# A helical minibinder against ribosome-binding factor A

Target, ribosome-binding factor A from Oleiagrimonas: MPSRDFKRSDRISAMLRREVGMLVHAAARDHGVPSASVSDVEATKDLDVATVWVTVLQPEMASETVKALNAMAGEFRRELSRTLRIRRVPELRFKYDASVEQGERIETLLRQEKEQGRL

Starting binder, 91 residues: MQIEKDVAIYLELVYARRSEEQIRANMRRIEHLAELAREVAEEHRDPEKKAALFRIVSYFNETLRLLQRKLDGEADEHDDRVHERIVRDLQ

This is the structural model for those sequences.
């Protein structure tokens, strides 16, 4: 089945998710970066780039948090190179994972419209 | 309708994801939102808003087909153009 073409990329992405997750957690503890969690990592097949999707405890801090994490991306990449024995560590690009928040917003709007529409 | 702009934003966020786990999770959420939108549309008394809600349901269903094609390894540039049209129509 063609849906299994993700297996190698999934394993590398899962490994990166665990390791980057620990680095992001440590950054909040040790460097004053606002608290964030890694929700997913999506590496390209050639391992040039890995997008690190993050959620934040305080959504209003999302832009500042992502900017801070991206400023640390080189340091994170160097640490990953020391701890992971893979031939190439991708460039890390952090992005805010807004999909859950946006889905909840749509659900709220639909429920409001349901109440108004019955009138 | 403000809901349409929020749906456009949402569909851009979910279509960008490549992880099979996240694609499946987003499909489940879209299925839920589509069912809710259909329920609201069926009960709505304002014909223009009713029609807009049914269009939103249609766009959710089209996006589910695109995401399924990603999972099946069949996605192509035509799918990307369909996605772009859906987002443009909602804005």
């Amino acid at each position: 089945m063609p849906s299994r073409d993700f297996k190698r990329s999934d394993r590398i992405s899962a490994m990166l998710r665990r390791e980057v997750g620990m680095l992001v957690h440590a950054a909040a503890r040790d460097h004053g970066v606002p608290s964030a969690s890694v929700s997913d990592v999506e590496a390209t097949k050639d391992l040039d780039v890995a997008t690190v999707w993050v959620t934040v405890l305080q959504p209003e801090m999302a832009s500042e948090t992502v900017k801070a994490l991206n400023a640390m991306a080189g340091e994170f990449r160097r640490e990953l190179s020391r701890t992971l024995r893979i031939r190439r560590v991708p460039e890390l690009r952090f992005k805010y994972d807004a999909s859950v928040e946006q889905g909840e917003r749509i659900e709220t709007l639909l429920r409001q419209e349901k109440e108004q529409g019955r009138l | 309708m403000q809901i349409e702009k929020d749906v456009a934003i949402y569909l851009e966020l979910v279509y960008a994801r490549r992880s099979e786990e996240q694609i499946r999770a987003n499909m489940r959420r879209i299925e839920h939102l589509a069912e809710l939108a259909r329920e609201v549309a069926e009960e709505h008394r304002d014909p223009e808003k009713k029609a807009a809600l049914f269009r939103i349901v249609s766009y959710f269903n089209e996006t589910l087909r695109l995401l399924q094609r990603k999972l099946d390894g069949e996605a192509d540039e035509h799918d990307d153009r369909v996605h772009e049209r859906i987002v443009r129509d909602l804005q």

The site has two parts. One is the target's C-terminal helix, running from A98 to R118, with hydrophobic I106, L109 and L110 set among polar and charged residues. The binder lays its helices 1 and 2 along it. The other is an acidic patch formed by target D40, E42 and D97 beside W53, which faces the loop joining those binder helices.

All structures and binding effects here come from computation, not measurement, and may be mistaken. Each round mutates the reference, the best design so far, and is compared with it. Mutations always refer to the binder.

## The first loop, its flanks and helix 3

Round 1. What happens with A16E, R18D and E21F, in and around the first loop?

Prediction: Computed binding goes up, and this design becomes the reference. Binder F21 trades the glutamate's salt bridge with target R17 for packing against that arginine and target D40. Binder D18 loses the old hydrogen bonds to target E42, while E16 gives up the alanine's faint touch on it. The aromatic packing is a plausible source of the gain, but no mutation is tested alone.

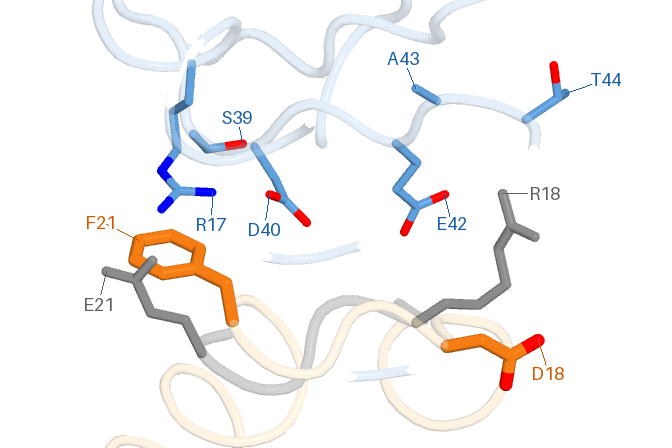
E21F and R18D near target R17, D40 and E42, with old side chains gray, new ones orange and target residues blue. Each close-up shows one of several predicted models, with close polar atoms joined by dashes; a bond that most other predictions lack is treated as absent in the text.

Round 2. How does N61E, in helix 3, compare?

Prediction: It scores level with the reference and is not kept. Neither side chain makes a lasting contact with the target, which probably explains why the added charge matters so little.

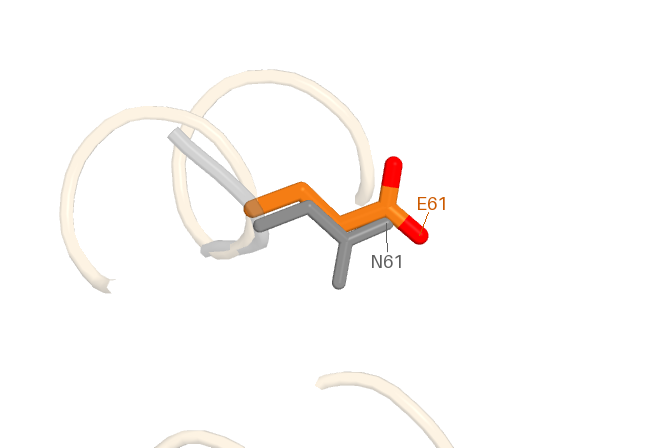
N61E, with no target residue near enough to be drawn.

Round 3. What is the effect of Q22G, early in helix 2?

Prediction: The mutation is expected to enhance affinity and joins the reference. The glutamine packed against target D40, whereas the glycine hydrogen-bonds to it through the backbone. Binder D18 gains a backbone hydrogen bond to target E42 and binder L13 regains contact with target Q102, although binder F21 stops packing on target D40. Removing the side chain may let the backbone settle against the target's strand.

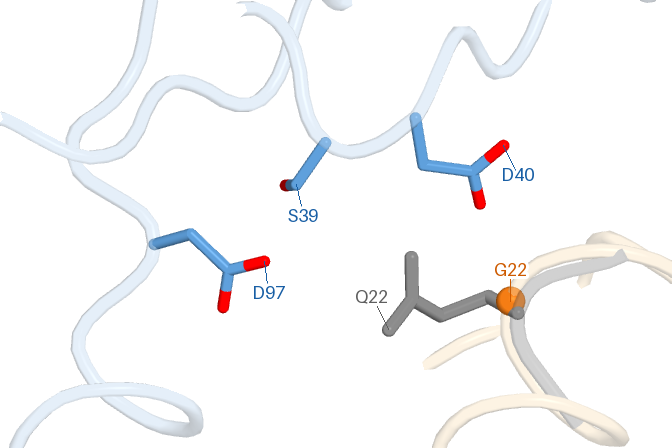
Q22G beside target S39, D40 and D97.

## Along the target's C-terminal helix

Round 4. How do L13Y and V14P in helix 1 fare together with K49Q in helix 3?

Prediction: Computed binding goes down, so the reference stays. Binder Y13 covers target A98, S99 and Q102 just as leucine did, but P14 loses a faint contact with target S99, and Q49 cannot keep the salt bridge to target E113. Binder D6 also loses its hydrogen bonds to target Q102. Proline may distort helix 1, and the missing charge pair could add to the cost.

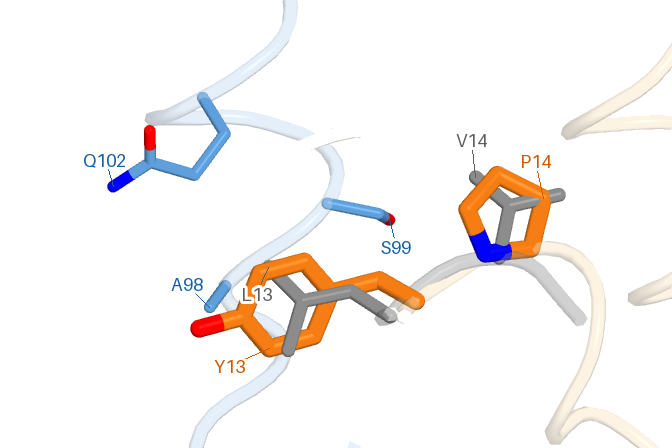
L13Y and V14P beside target A98, S99 and Q102.

Round 5. What does L33S do in the middle of helix 2?

Prediction: Expected affinity is about the same, and the leucine is retained. It packs against target I106 and E107, which serine only grazes. Binder H32 loses its hydrogen bond to target E107, while binder R29 leaves target V100 and forms a salt bridge with that glutamate. The new pairing may offset the lost packing.

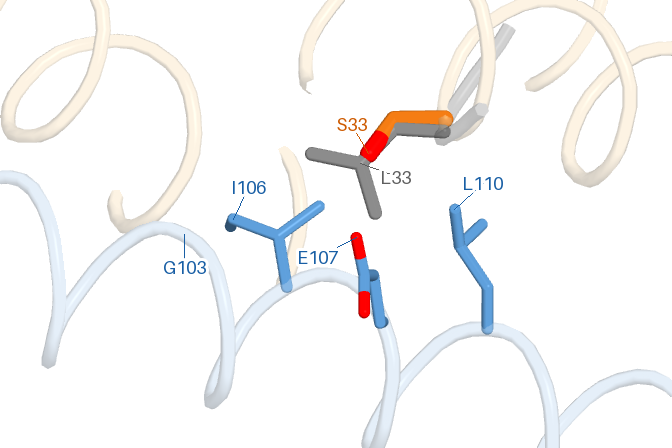
L33S facing target I106, E107 and L110.

Round 6. What follows from combining D6Y, R17Q and K49E?

Prediction: The predicted effect is negative, and all are discarded. Binder Y6 still packs on target R105 and L109, but lacks the salt bridge to R105 and the hydrogen bonds to Q102. Binder Q17 keeps contact with target W53 and hydrogen-bonds to D97, yet loses the arginine's salt bridges to D40, E42 and D97. Binder E49 puts a negative charge beside target E113. Each mutation removes charge pairing, so the cost cannot be assigned to one.

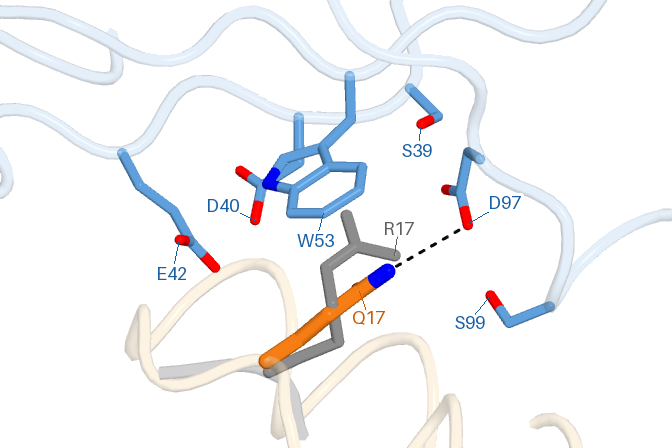
R17Q among target D40, E42, W53 and D97.

Round 7. Does D6E, in helix 1, change the result?

Prediction: Computed binding holds steady, so the reference is unchanged. Glutamate reproduces the aspartate's hydrogen bonds to target Q102, its salt bridge to R105 and its packing on R105 and L109. The position seems to accept either length of acidic side chain.

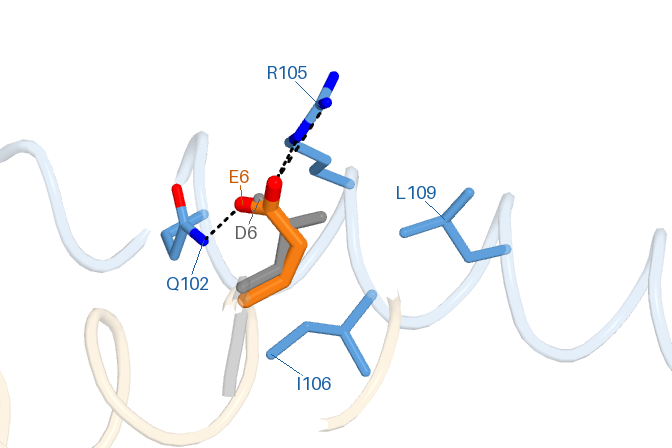
D6E next to target Q102, R105 and L109.

Round 8. Where does L53Y, in helix 3, leave the design?

Prediction: It scores alongside the reference and is set aside. Tyrosine packs against target L110 and E113, which leucine hardly reaches, and binder V40 and E43 also gain packing. The contacts do not explain why this brings no predicted benefit.

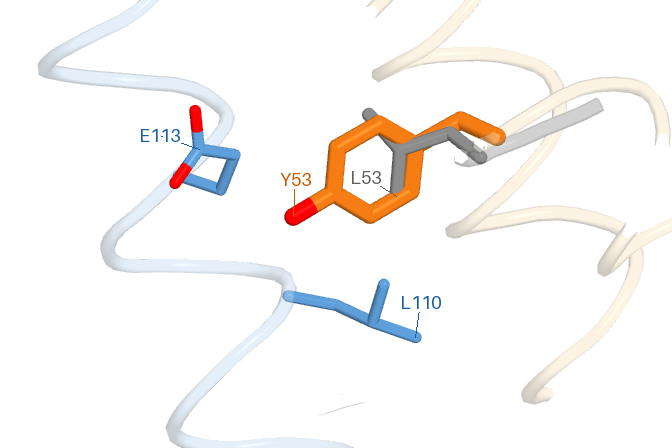
L53Y beside target L110 and E113.

## The two loops and their neighboring helices

Round 9. What comes of D6Q with R17Y and D18M in the first loop?

Prediction: The design scores far below the reference and is dropped. Binder Y17 packs on target W53 and D97 and hydrogen-bonds to D97, but has no charge to pair with the acidic patch. Binder Q6 keeps hydrogen bonding to target Q102 and trades its salt bridge with R105 for a hydrogen bond. Binder M18 preserves the backbone bond to target E42. The lost salt bridges are the likeliest cause, though their separate shares are unknown.

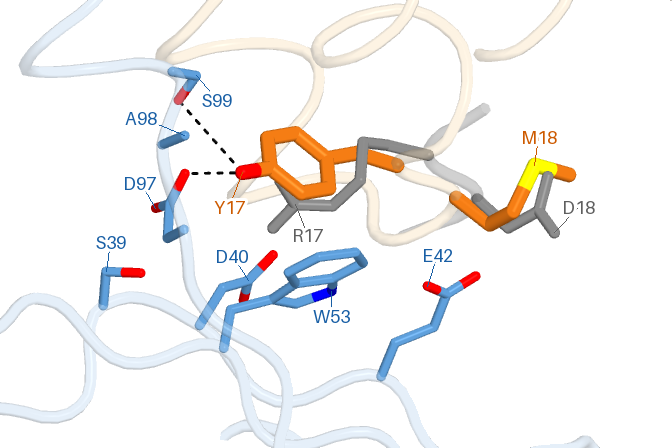
R17Y and D18M near target D40, E42, W53 and D97.

Round 10. How does S19K in that loop perform with L36Q and V40Y in helix 2?

Prediction: The combination is expected to reduce affinity and is not adopted. Binder K19 gives up the serine's hydrogen bond to target D40, gaining a salt bridge to D10, a hydrogen bond to S9 and a backbone bond to E42. Binder Q36 hydrogen-bonds to target E107 but loses packing on L110 and R111, while binder Y40 shifts from target E113 to L110 and keeps K114. The new contacts may not repay the loss of the serine's bond and the leucine's nonpolar cover.

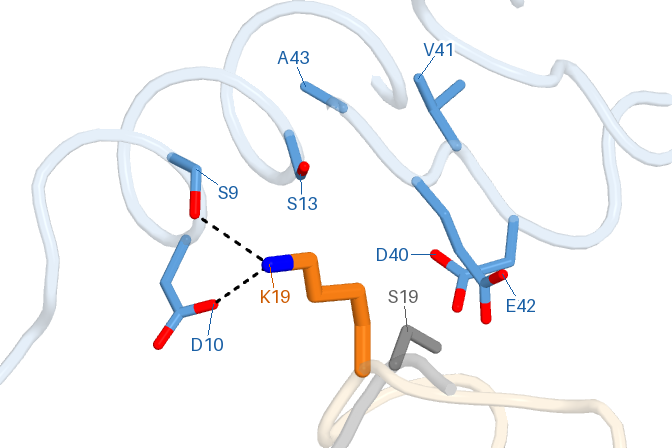
S19K near target S9, D10, D40 and E42.

Round 11. What about E16G, N61E and, in the second loop, H44A?

Prediction: The predicted effect is neutral, and none is carried forward. Alanine loses binder H44's hydrogen bond to target E113 and its packing on E113 and G117. Binder position 16 loses only a faint touch on target W53, and 61 remains out of contact. The histidine's interactions appear dispensable in this combination.

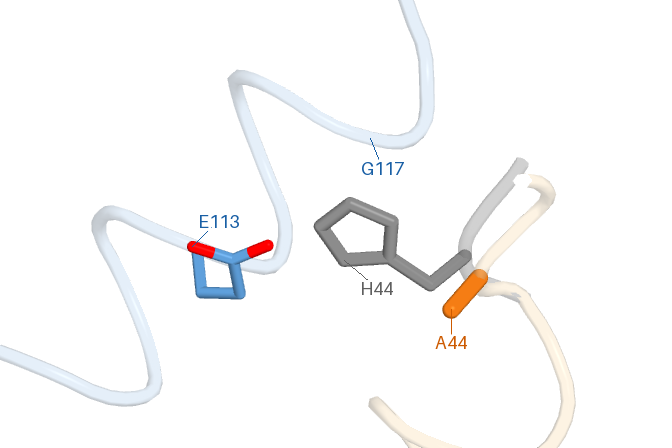
H44A beside target E113 and G117.

Round 12. What do V7I, V14M and R17Q do together?

Prediction: Computed binding goes down, leaving the reference in place. Binder I7 packs on target I106 as valine did, and M14 makes fuller contact with target S99, which binder Y10 and L13 now lose. Binder Q17 rests against target E42 and W53 without any salt bridge. As in rounds 6 and 9, a lower prediction accompanies removal of the arginine, suggesting that its charge matters.

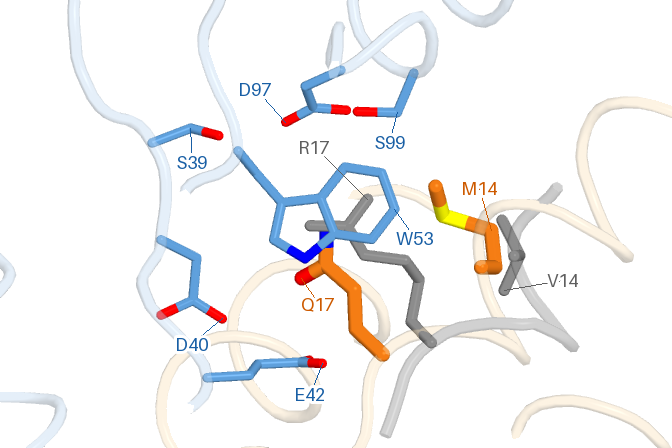
R17Q and V14M near target D40, E42, W53, D97 and S99.

## From the target's tail back along its helix

Round 13. What is the outcome of E43Q, at the end of helix 2?

Prediction: Little change in affinity is expected, and glutamate stays. Its salt bridge to target R118 gives way to packing on K114 and R118 and a hydrogen bond to the K114 backbone. These may be comparable ways of meeting the edge of the site.

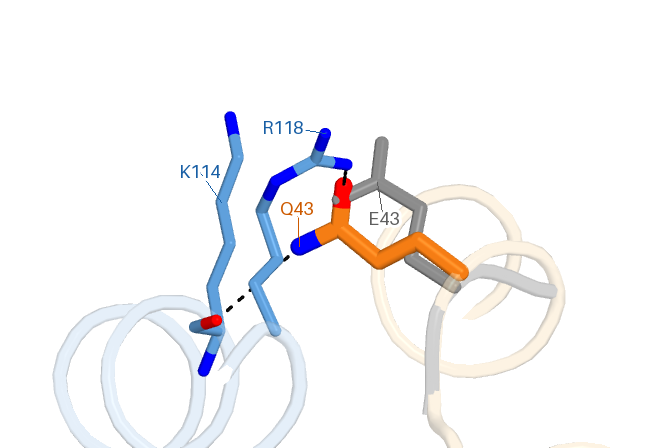
E43Q next to target K114 and R118.

Round 14. How does R45L, in the second loop, turn out?

Prediction: It scores about even with the reference and is not retained. Leucine keeps the backbone-to-backbone hydrogen bond with target G117 but loses the arginine's bond to the backbone of target R118. That side-chain bond, near the end of the target chain, probably contributes little.

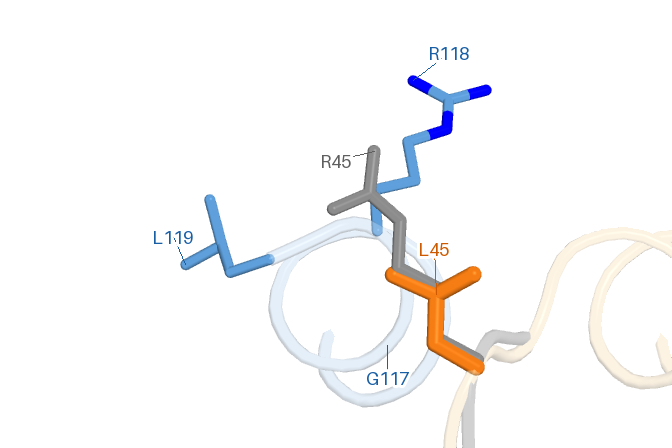
R45L beside target G117, R118 and L119.

Round 15. What results from D6V, D18H and V40D?

Prediction: Computed binding is essentially unchanged, as is the reference. Binder V6 loses the polar bonds to target Q102 and R105 but packs on R105, I106 and L109. Binder H18 adds packing and another hydrogen bond to target E42, while binder D40 keeps contact with target K114 and loses E113. Gains and losses may cancel, and the salt bridge at binder position 6 is evidently not required in this setting.

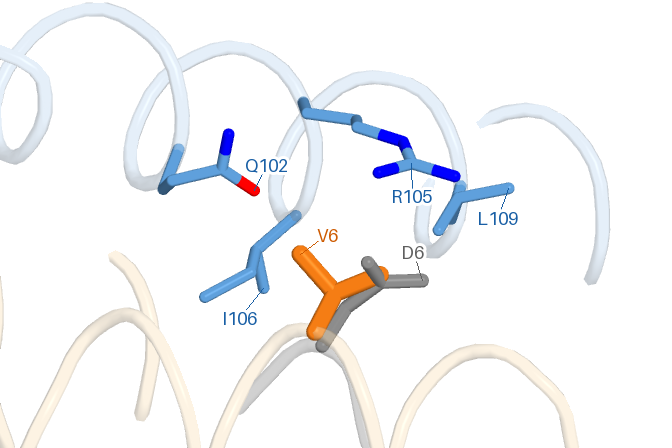
D6V facing target Q102, R105, I106 and L109.

Round 16. What does L36M do in helix 2?

Prediction: The predicted effect is negligible, so leucine stays. Methionine packs against the same target residues, E107, L110 and R111, although binder H32 loses packing on target E107 and binder E39 loses its salt bridge to target K114. Either nonpolar side chain seems to suit this spot.

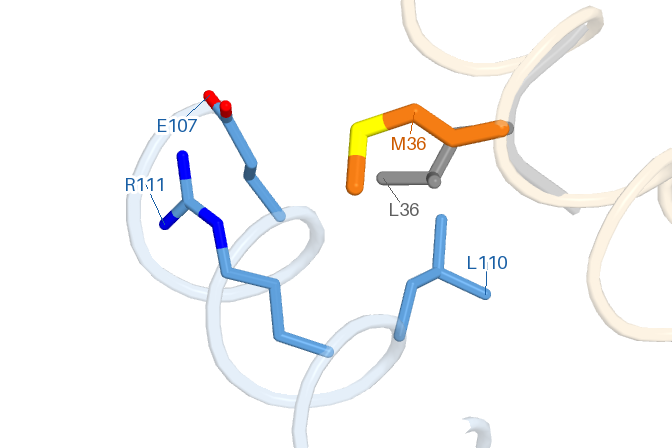
L36M against target E107, L110 and R111.

## What the target asks of a binder

The best design is the reference from round 3, carrying A16E, R18D, E21F and Q22G. It scores far above the start, and its modelled interface is confident.

Final binder: MQIEKDVAIYLELVYERDSEFGIRANMRRIEHLAELAREVAEEHRDPEKKAALFRIVSYFNETLRLLQRKLDGEADEHDDRVHERIVRDLQ

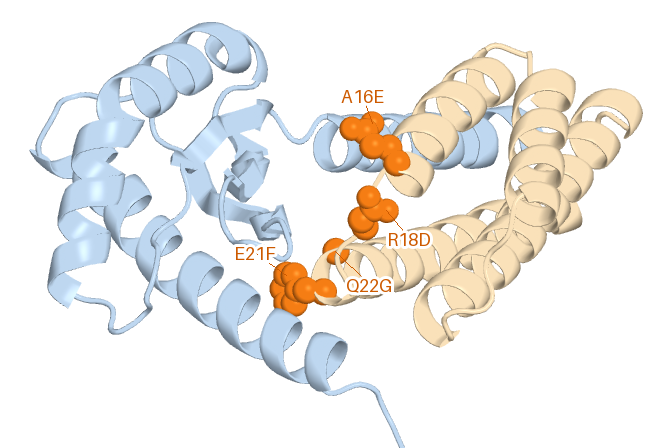
The final complex, with the target pale blue, the binder pale orange and side chains that differ from the start as orange spheres.

At the acidic patch, the predictions favor arginine at binder position 17, pairing with target D40, E42 and D97 and resting on W53. Every design lacking it scores lower, though each has other mutations too. Glycine at binder 22, whose backbone bonds to target D40, is the only mutation with a predicted gain on its own. Phenylalanine at binder 21, against target R17, and serine at 19 are supported only by combined changes.

Along the target's helix, binder I3, V7, Y10, L13, L33, L36 and A37 supply the packing over the stretch from target A98 to R111. Leucine or methionine suits binder 36, while 33 tolerates serine. Either acidic residue at binder 6 pairs with target R105, though valine is tolerated in one combination, and lysine at binder 49 complements target E113. Binder positions 43 to 45, 53 and 61 accept the substitutions tried with little predicted change.

The predictions argue against neutralizing binder R17. With less certainty, they also discourage proline at binder 14, removing or reversing the charge at 49, and combining lysine at 19 with glutamine at 36 and tyrosine at 40.